Reshaping a nanobody against a SPOR domain

The surface covered by this nanobody is a stretch of beta strands, bordered by loops and the side of a helix, on a SPOR domain-containing protein from Acetobacteraceae. All structures and changes in binding here come from computation, not experiment.

Target sequence: TLAALPAAAAPPSPVRSTGGVVVQLGALDSESGARSEWDRLARRAPEALQGRTPQVLRFERDGYPTMWRLRTGGFDSRDSASSFCDTIKSRGGACAVIGG

Starting nanobody: QVQLQESGGGLVQAGGSLRLSCAAAGRTISDYATGWFRQAPGKEREFVGTMEAVRGSTYYADSVKGRFIISRDNAKNTVYLQMNSLKPEDTAVYYCAATNDFFVVEEDVQYWGQGTQVTVSS

Folding the sequences together gives this model.
Amino acid sequence: TLAALPAAAAPPSPVRSTGGVVVQLGALDSESGARSEWDRLARRAPEALQGRTPQVLRFERDGYPTMWRLRTGGFDSRDSASSFCDTIKSRGGACAVIGG
Amino acid sequence: QVQLQESGGGLVQAGGSLRLSCAAAGRTISDYATGWFRQAPGKEREFVGTMEAVRGSTYYADSVKGRFIISRDNAKNTVYLQMNSLKPEDTAVYYCAATNDFFVVEEDVQYWGQGTQVTVSS
């Protein structure tokens, strides 16, 4: 409980990012676009994103446009990731389970 | 399971236009990322463009950007590739593709169509 109140610093990264199953919330044409999409989803589905961290991953490959994938992890199973995605979709977002 | 059927290929003069269709059966196509690939004789299959699931944002290979447009008609469960300002180097078999991911990458494609031939004469 004591570690929950660091005085002025941002809290440490949430612990929910340790699961092997991830979801993708978007594929955007800029890093800032991916961060903006996370903020939009956090406003639309705050309970779903509480305690989760965005993963913004640049995708580069010959013959493909450069994209930034917006993902989040920490899911124990495909079922829990799928339930999360149902919530995101019900709030006007896009979501797909990746891996698993 | 999704089944994909391309149509609309054919012979067209350089500078002309052609629209390919990809009709989906079995599942709602807007739940999938969709895309188009093409393969010219003797060449590797290459990415043409993709449309994200749900939102429908589109992204294209540099070689077709500004000339090709992907669109979707959810009522017909169909994705289109409008090809404008066609060049002889666009000659290829065009394949429709779909995946559960947000961005169609060839190795992650779950469903392929059988392909439709596009031939651009000079």
């Amino acid at each position: 409980t004591l570690a929950a109140l660091p005085a002025a610093a941002a809290p440490p990264s949430p612990v929910r990012s340790t699961g092997g199953v991830v979801v993708q919330l978007g594929a955007l044409d800029s890093e800032s676009g991916a961060r903006s999409e996370w903020d939009r989803l956090a406003r639309r589905a705050p309970e779903a994103l509480q305690g989760r961290t965005p993963q913004v991953l640049r995708f580069e490959r010959d013959g493909y446009p450069t994209m930034w994938r917006l993902r989040t992890g920490g899911f124990d199973s495909r079922d829990s990731a799928s339930s999360f995605c149902d919530t995101i979709k019900s709030r006007g977002g896009a979501c797909a389970v990746i891996g698993g | 399971q999704v089944q994909l059927q391309e149509s609309g290929g054919g012979l067209v003069q350089a500078g002309g236009s052609l629209r390919l269709s990809c009709a989906a059966a079995g599942r709602t196509i807007s739940d999938y990322a969709t895309g188009w690939f093409r393969q010219a004789p003797g060449k590797e299959r290459e990415f043409v463009g993709t449309m994200e699931a749900v939102r429908g944002s589109t992204y294209y290979a540099d070689s077709v950007k500004g000339r090709f447009i992907i669109s979707r008609d959810n009522a017909k469960n169909t994705v289109y590739l409008q090809m404008n300002s066609l060049k002889p180097e666009d000659t290829a078999v065009y394949y429709c593709a779909a995946t559960n991911d947000f961005f169609v990458v060839e190795e992650d494609v779950q469903y392929w169509g059988q392909g439709t031939q596009v031939t651009v004469s000079s």

Residues are numbered sequentially along each chain, without an antibody numbering scheme. Every substitution is in the nanobody, and each candidate is built from and compared with the incumbent, the best design so far.

What happens with F103Y and E107Y in CDR3?

Prediction: The candidate ranks worse and is dropped. F103 lies against target A27, F59, Y64, P65 and M67, while E107 forms a salt bridge with target R61. The tyrosines add a hydroxyl to a largely nonpolar patch and remove an acid. Either could matter, but the candidate cannot be placed reliably.

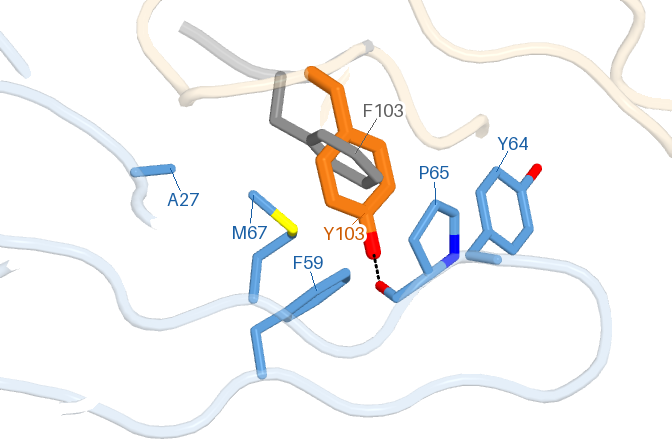
F103Y beside target A27, F59, Y64, P65 and M67, with the old side chain gray, the new one orange and target residues blue. Only one of the repeated predictions is pictured each time, with dashes for its possible hydrogen bonds; only those that persist from model to model count as bonds in the text.

How do N100R and F103T fare in CDR3?

Prediction: They rank about level with the incumbent, which stays. R100 only grazes target A96, as asparagine does. The small T103 retains just target M67 from the ring's broad footprint, and the contacts do not explain why this costs so little.

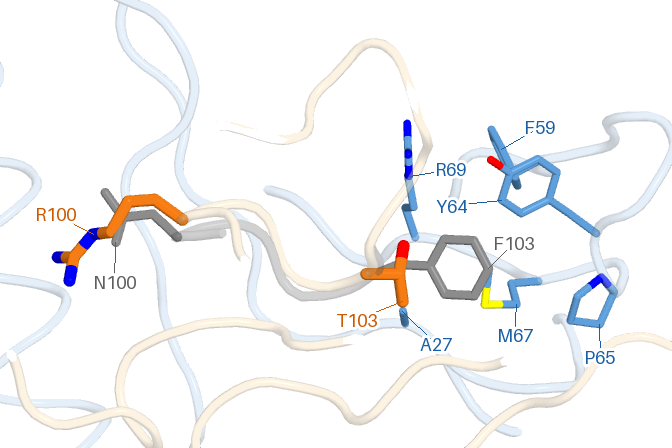
F103T and N100R, with target A27, F59, Y64, P65, M67 and R69.

What about A53M in CDR2 with E107D in CDR3?

Prediction: Affinity is expected to stay much the same, and neither is kept. Methionine reaches target A94, where alanine has no steady contact. Aspartate preserves the salt bridge to target R61, so a shorter acid seems adequate.

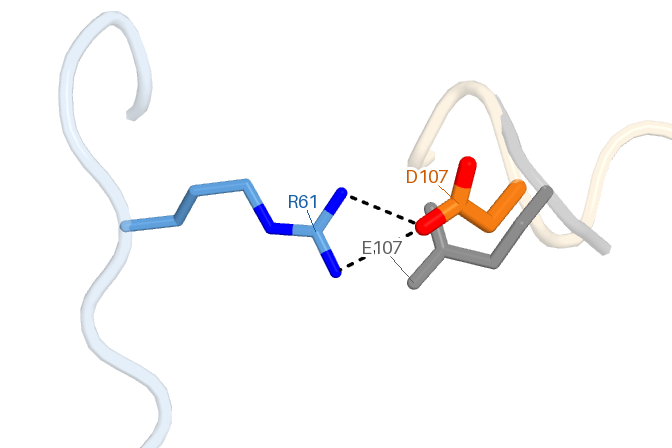
E107D beside target R61.

What do D101V and E107F do in CDR3?

Prediction: The pair is expected to hurt and is discarded. D101 brushes target Q24 and I98, and E107 pairs with target R61. Both acids become hydrophobic, and no dependable binding mode emerges. The missing charge at 107 is a plausible cause.

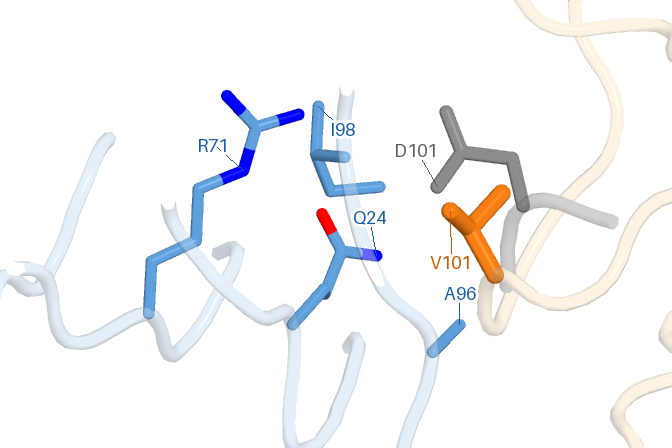
D101V with target Q24, R71, A96 and I98.

And D101M with E107Q at the same positions?

Prediction: This is computed to be unfavorable, so the incumbent holds. Glutamine has glutamate's shape but cannot form a salt bridge with target R61. The uncertain placement again suggests that charge matters, though methionine near target Q24 could also be responsible.

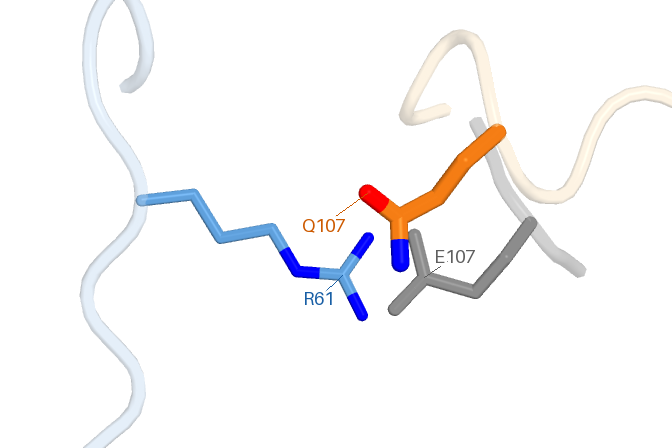
E107Q beside target R61.

Where do N100I and D101Y take CDR3?

Prediction: They are expected to reduce affinity and are set aside. The original polar residues lightly touch target A96, Q24 and I98, and their more hydrophobic replacements yield no trustworthy complex. Since E107 is intact, this part of the loop appears sensitive in its own right.

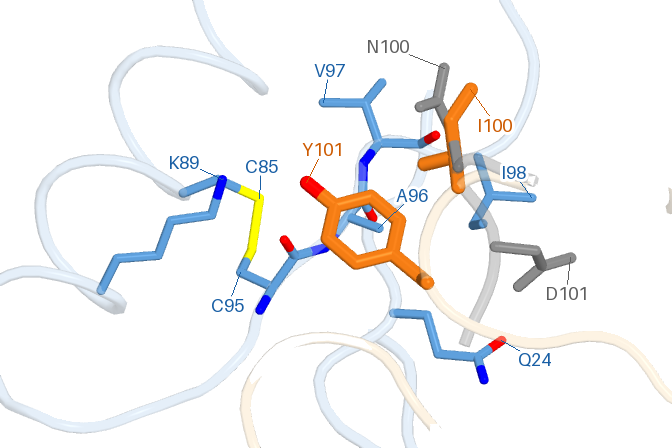
D101Y and N100I laid onto the earlier design's pose, with target Q24, C95, A96, V97 and I98.

How does CDR3 respond to D101N and F102L?

Prediction: The candidate ranks better and becomes the incumbent. N101 stays small and polar, brushing target A96 as well as Q24 and I98. L102 keeps the ring's contacts with target Q24, L25, A94, C95 and A96, losing G26. Leucine may suit these strands, or removing the neighboring charge may help.

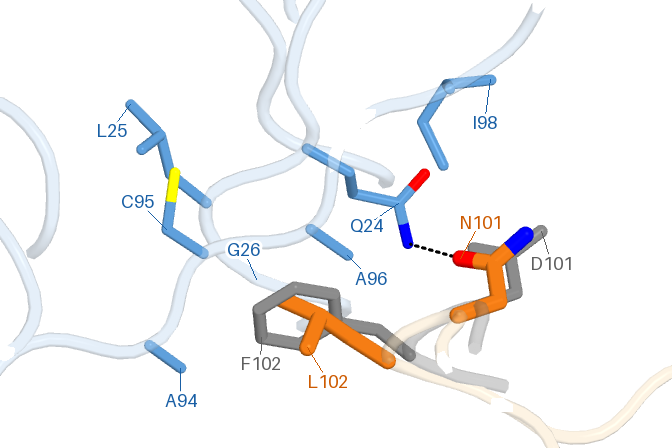
F102L and D101N with target Q24, L25, G26, A94, C95, A96 and I98.

What follows from A53V and V54I in CDR2?

Prediction: Affinity is expected to fall sharply, and both are rejected. The original residues skim target A94, and the enlarged pair has no reliable placement. Adjacent beta-branched side chains of this size may crowd the turn, although bulk alone is doubtful because M53 appears tolerated.

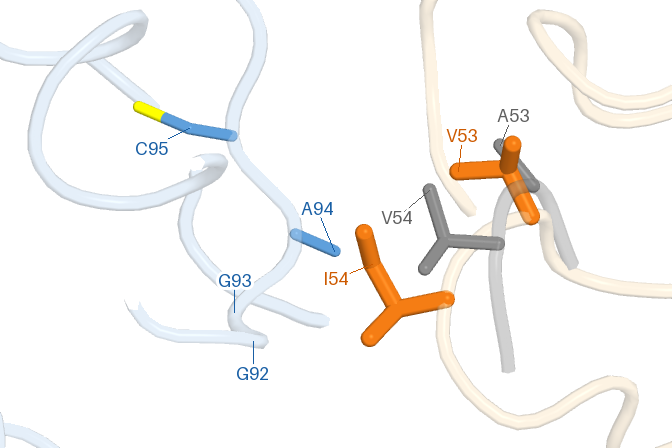
V54I and A53V laid onto the earlier design's pose, with target G92, G93, A94 and C95.

What is the effect of V104A and V105G in CDR3?

Prediction: The candidate ranks far worse and is dropped. V104 only grazes target Y64, but V105 rests against both target F59 and Y64. With the new placement uncertain, one can only infer that glycine uncovers these rings and may loosen the loop.

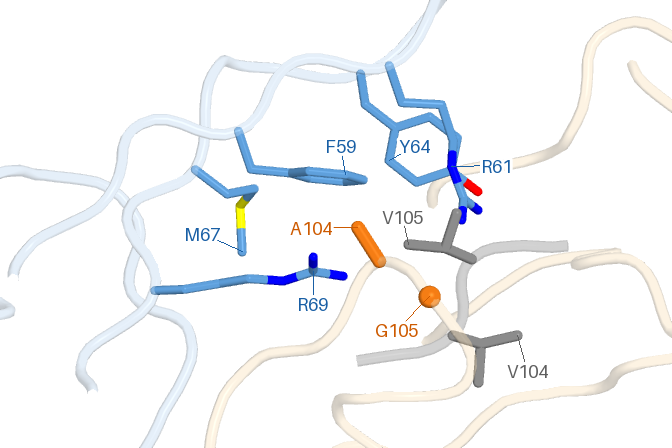
V105G and V104A with target F59, R61, Y64, M67 and R69.

How do A53P in CDR2 and D108E in CDR3 compare?

Prediction: Together they are expected to enhance affinity, and both carry forward. D108 has no steady partner, whereas the longer glutamate forms a salt bridge with target R69. P53 still skims target A94 and may stiffen CDR2, while nanobody L102 picks up target G26. The bridge is the most visible gain, but its share is not isolated.

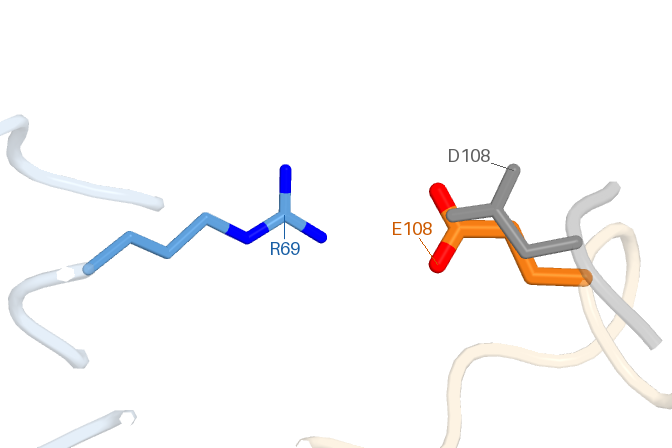
D108E beside target R69.

What comes of V54P and R55F in CDR2?

Prediction: The pair is computed to be favorable and joins the incumbent. R55 forms a salt bridge with target E37 but sits near the like charge of target R40. Phenylalanine gives up both and lies against R40, plausibly a good trade. P54 turns a light touch on target G93 into packing against G93 and A94, and P53 settles onto A94. Nanobody L102 gains a backbone hydrogen bond to target Q24 but leaves G26, and F103 leaves target P65.

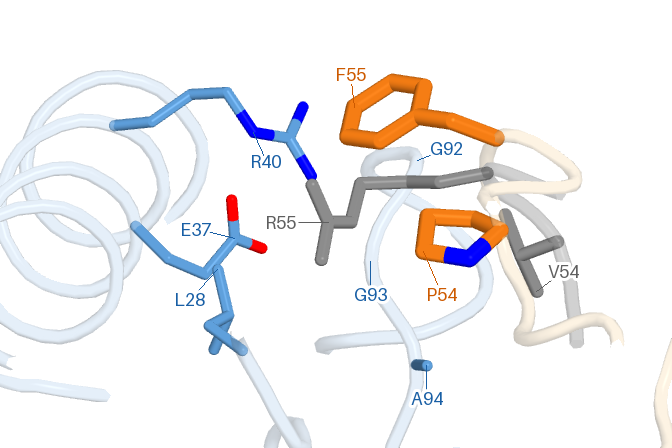
R55F and V54P with target L28, E37, R40, G92, G93 and A94.

What do V104L and E107D bring to CDR3?

Prediction: They are expected to help, and both are kept. L104 brushes target Y64 just as valine does, and D107 maintains the salt bridge to target R61. These unchanged contacts leave the gain unexplained.

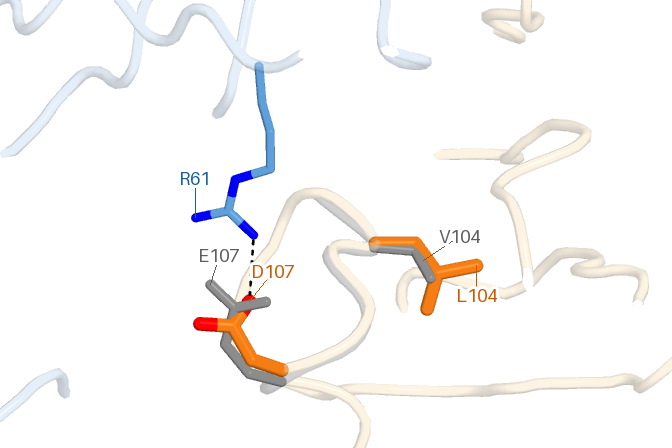
E107D and V104L, with target R61.

How does P54V in CDR2 work with N100D in CDR3?

Prediction: The candidate ranks worse, leaving the incumbent in place. V54 keeps target A94 but loses G93, and D100 still only grazes target A96. Nanobody P53 slips off target A94, L102 loses its hydrogen bond to target Q24, and F103 leaves target Y64. Proline may have been steadying the fit, though the added charge could contribute.

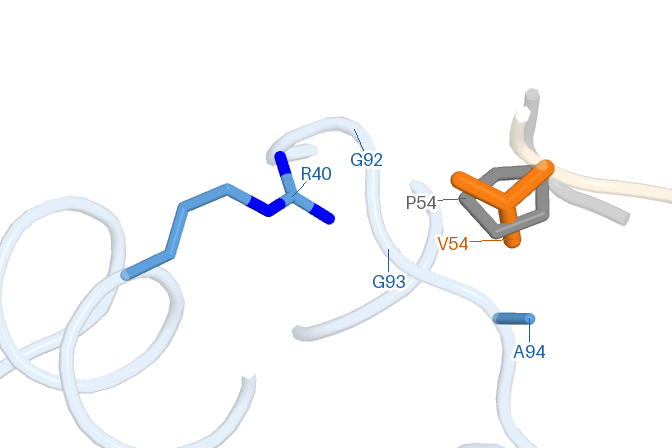
P54V with target R40, G92, G93 and A94.

What about P53R in CDR2 and L102I in CDR3?

Prediction: They are computed to be strongly unfavorable and are discarded. Arginine trades contact with target A94 for a probably repulsive spot near target K89. Isoleucine, branching closer to the backbone, shifts from target L25 and A96 toward G26 and A27 and loses the hydrogen bond to Q24. Nanobody N101 also loses its backbone hydrogen bond to target Q24 and its contact with I98, and Y59 leaves target D29, although F103 regains target P65.

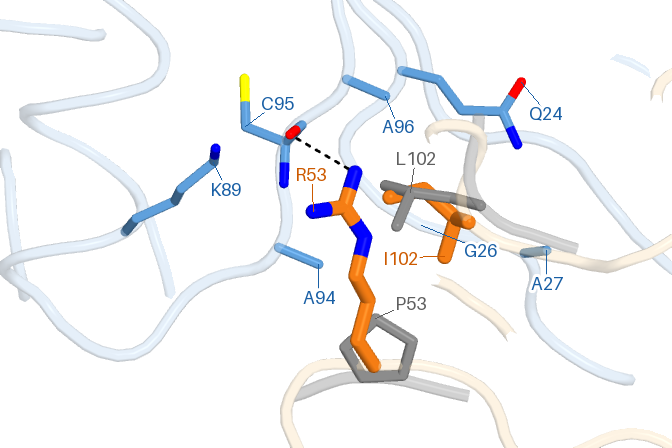
L102I and P53R with target Q24, G26, A27, K89, A94, C95 and A96.

What happens with P54S in CDR2 and L104Y in CDR3?

Prediction: The pair is expected to hurt badly and is not retained. Serine lacks the rigid ring that covers target G93 and A94, while tyrosine adds bulk where leucine just reaches target Y64. Either could disturb the fit, but the modelled complex is too uncertain to tell.

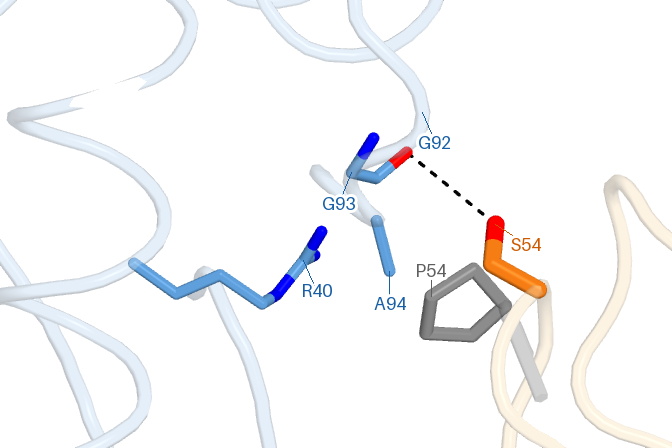
P54S with target R40, G92, G93 and A94.

How do Y59K in CDR2 and N101R in CDR3 perform?

Prediction: They are expected to reduce affinity, and the incumbent stays. Lysine keeps target M67 and exchanges D29 for P65 and a hydrogen bond to the A27 backbone. R101 still meets target I98, but both it and L102 lose their backbone hydrogen bonds to target Q24. Nanobody F103 moves from target Y64 toward R69. The lost hold on Q24 may outweigh the new contacts.

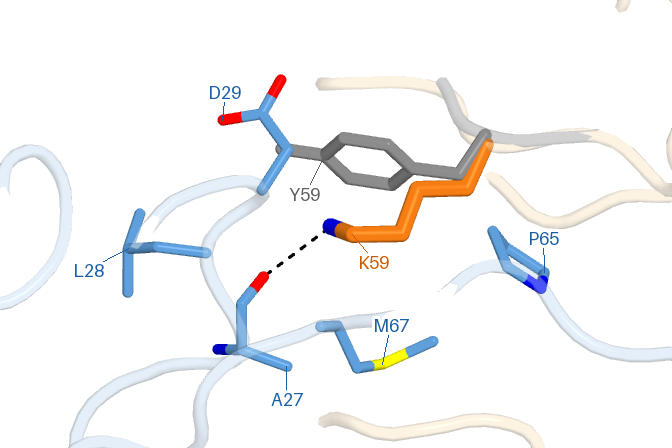
Y59K with target A27, L28, D29, P65 and M67.

Where do P53A in CDR2 and V105D in CDR3 lead?

Prediction: The candidate ranks far worse and is rejected, with no convincing placement. Alanine removes the proline lying against target A94, and aspartate puts a charge where valine covers target F59 and Y64. Since earlier incumbents manage with A53, burying that charge seems the likelier problem.

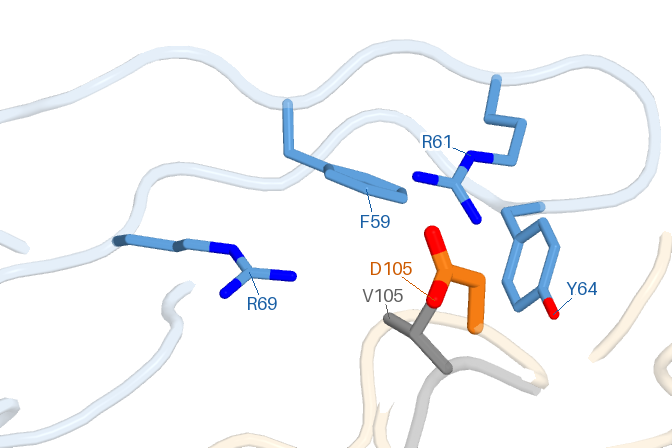
V105D laid onto the earlier design's pose, with target F59, R61, Y64 and R69.

The best design overall carries A53P, V54P, R55F, D101N, F102L, V104L, E107D and D108E. It ranks far better than the start, and its interface is predicted with confidence.

Final nanobody: QVQLQESGGGLVQAGGSLRLSCAAAGRTISDYATGWFRQAPGKEREFVGTMEPPFGSTYYADSVKGRFIISRDNAKNTVYLQMNSLKPEDTAVYYCAATNNLFLVEDEVQYWGQGTQVTVSS

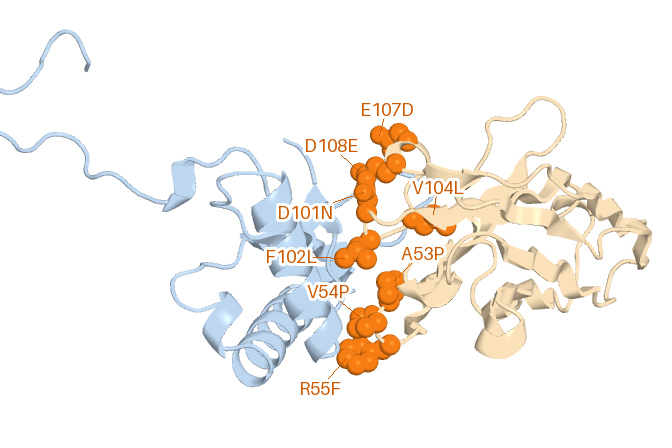
The whole final complex, with the target pale blue, the nanobody pale orange and side chains that differ from the start as orange spheres.

What does this target want from a binder?

The predictions favor a CDR3 that combines nonpolar cover with acidic side chains. Small, polar N101 and aliphatic L102 make backbone hydrogen bonds to target Q24, with L102 lying across the strands at L25 and A94 to A96. F103 and V105 cover target F59 and Y64, while framework F47 and the backbone of E106 also engage Y64. Acids at 107 and 108 meet target R61 and R69, with glutamate supplying the reach at 108. In CDR2, the preferred design has prolines at 53 and 54 against target G93 and A94, an aromatic at 55 against target R40, and Y59 against target D29 and M67.

The same predictions argue against losing the acid at 107, shrinking or charging 105, enlarging 101, replacing P54, bringing positive charge near target K89, or disrupting the bonds to target Q24. Because substitutions come in pairs, each single-position preference remains an inference.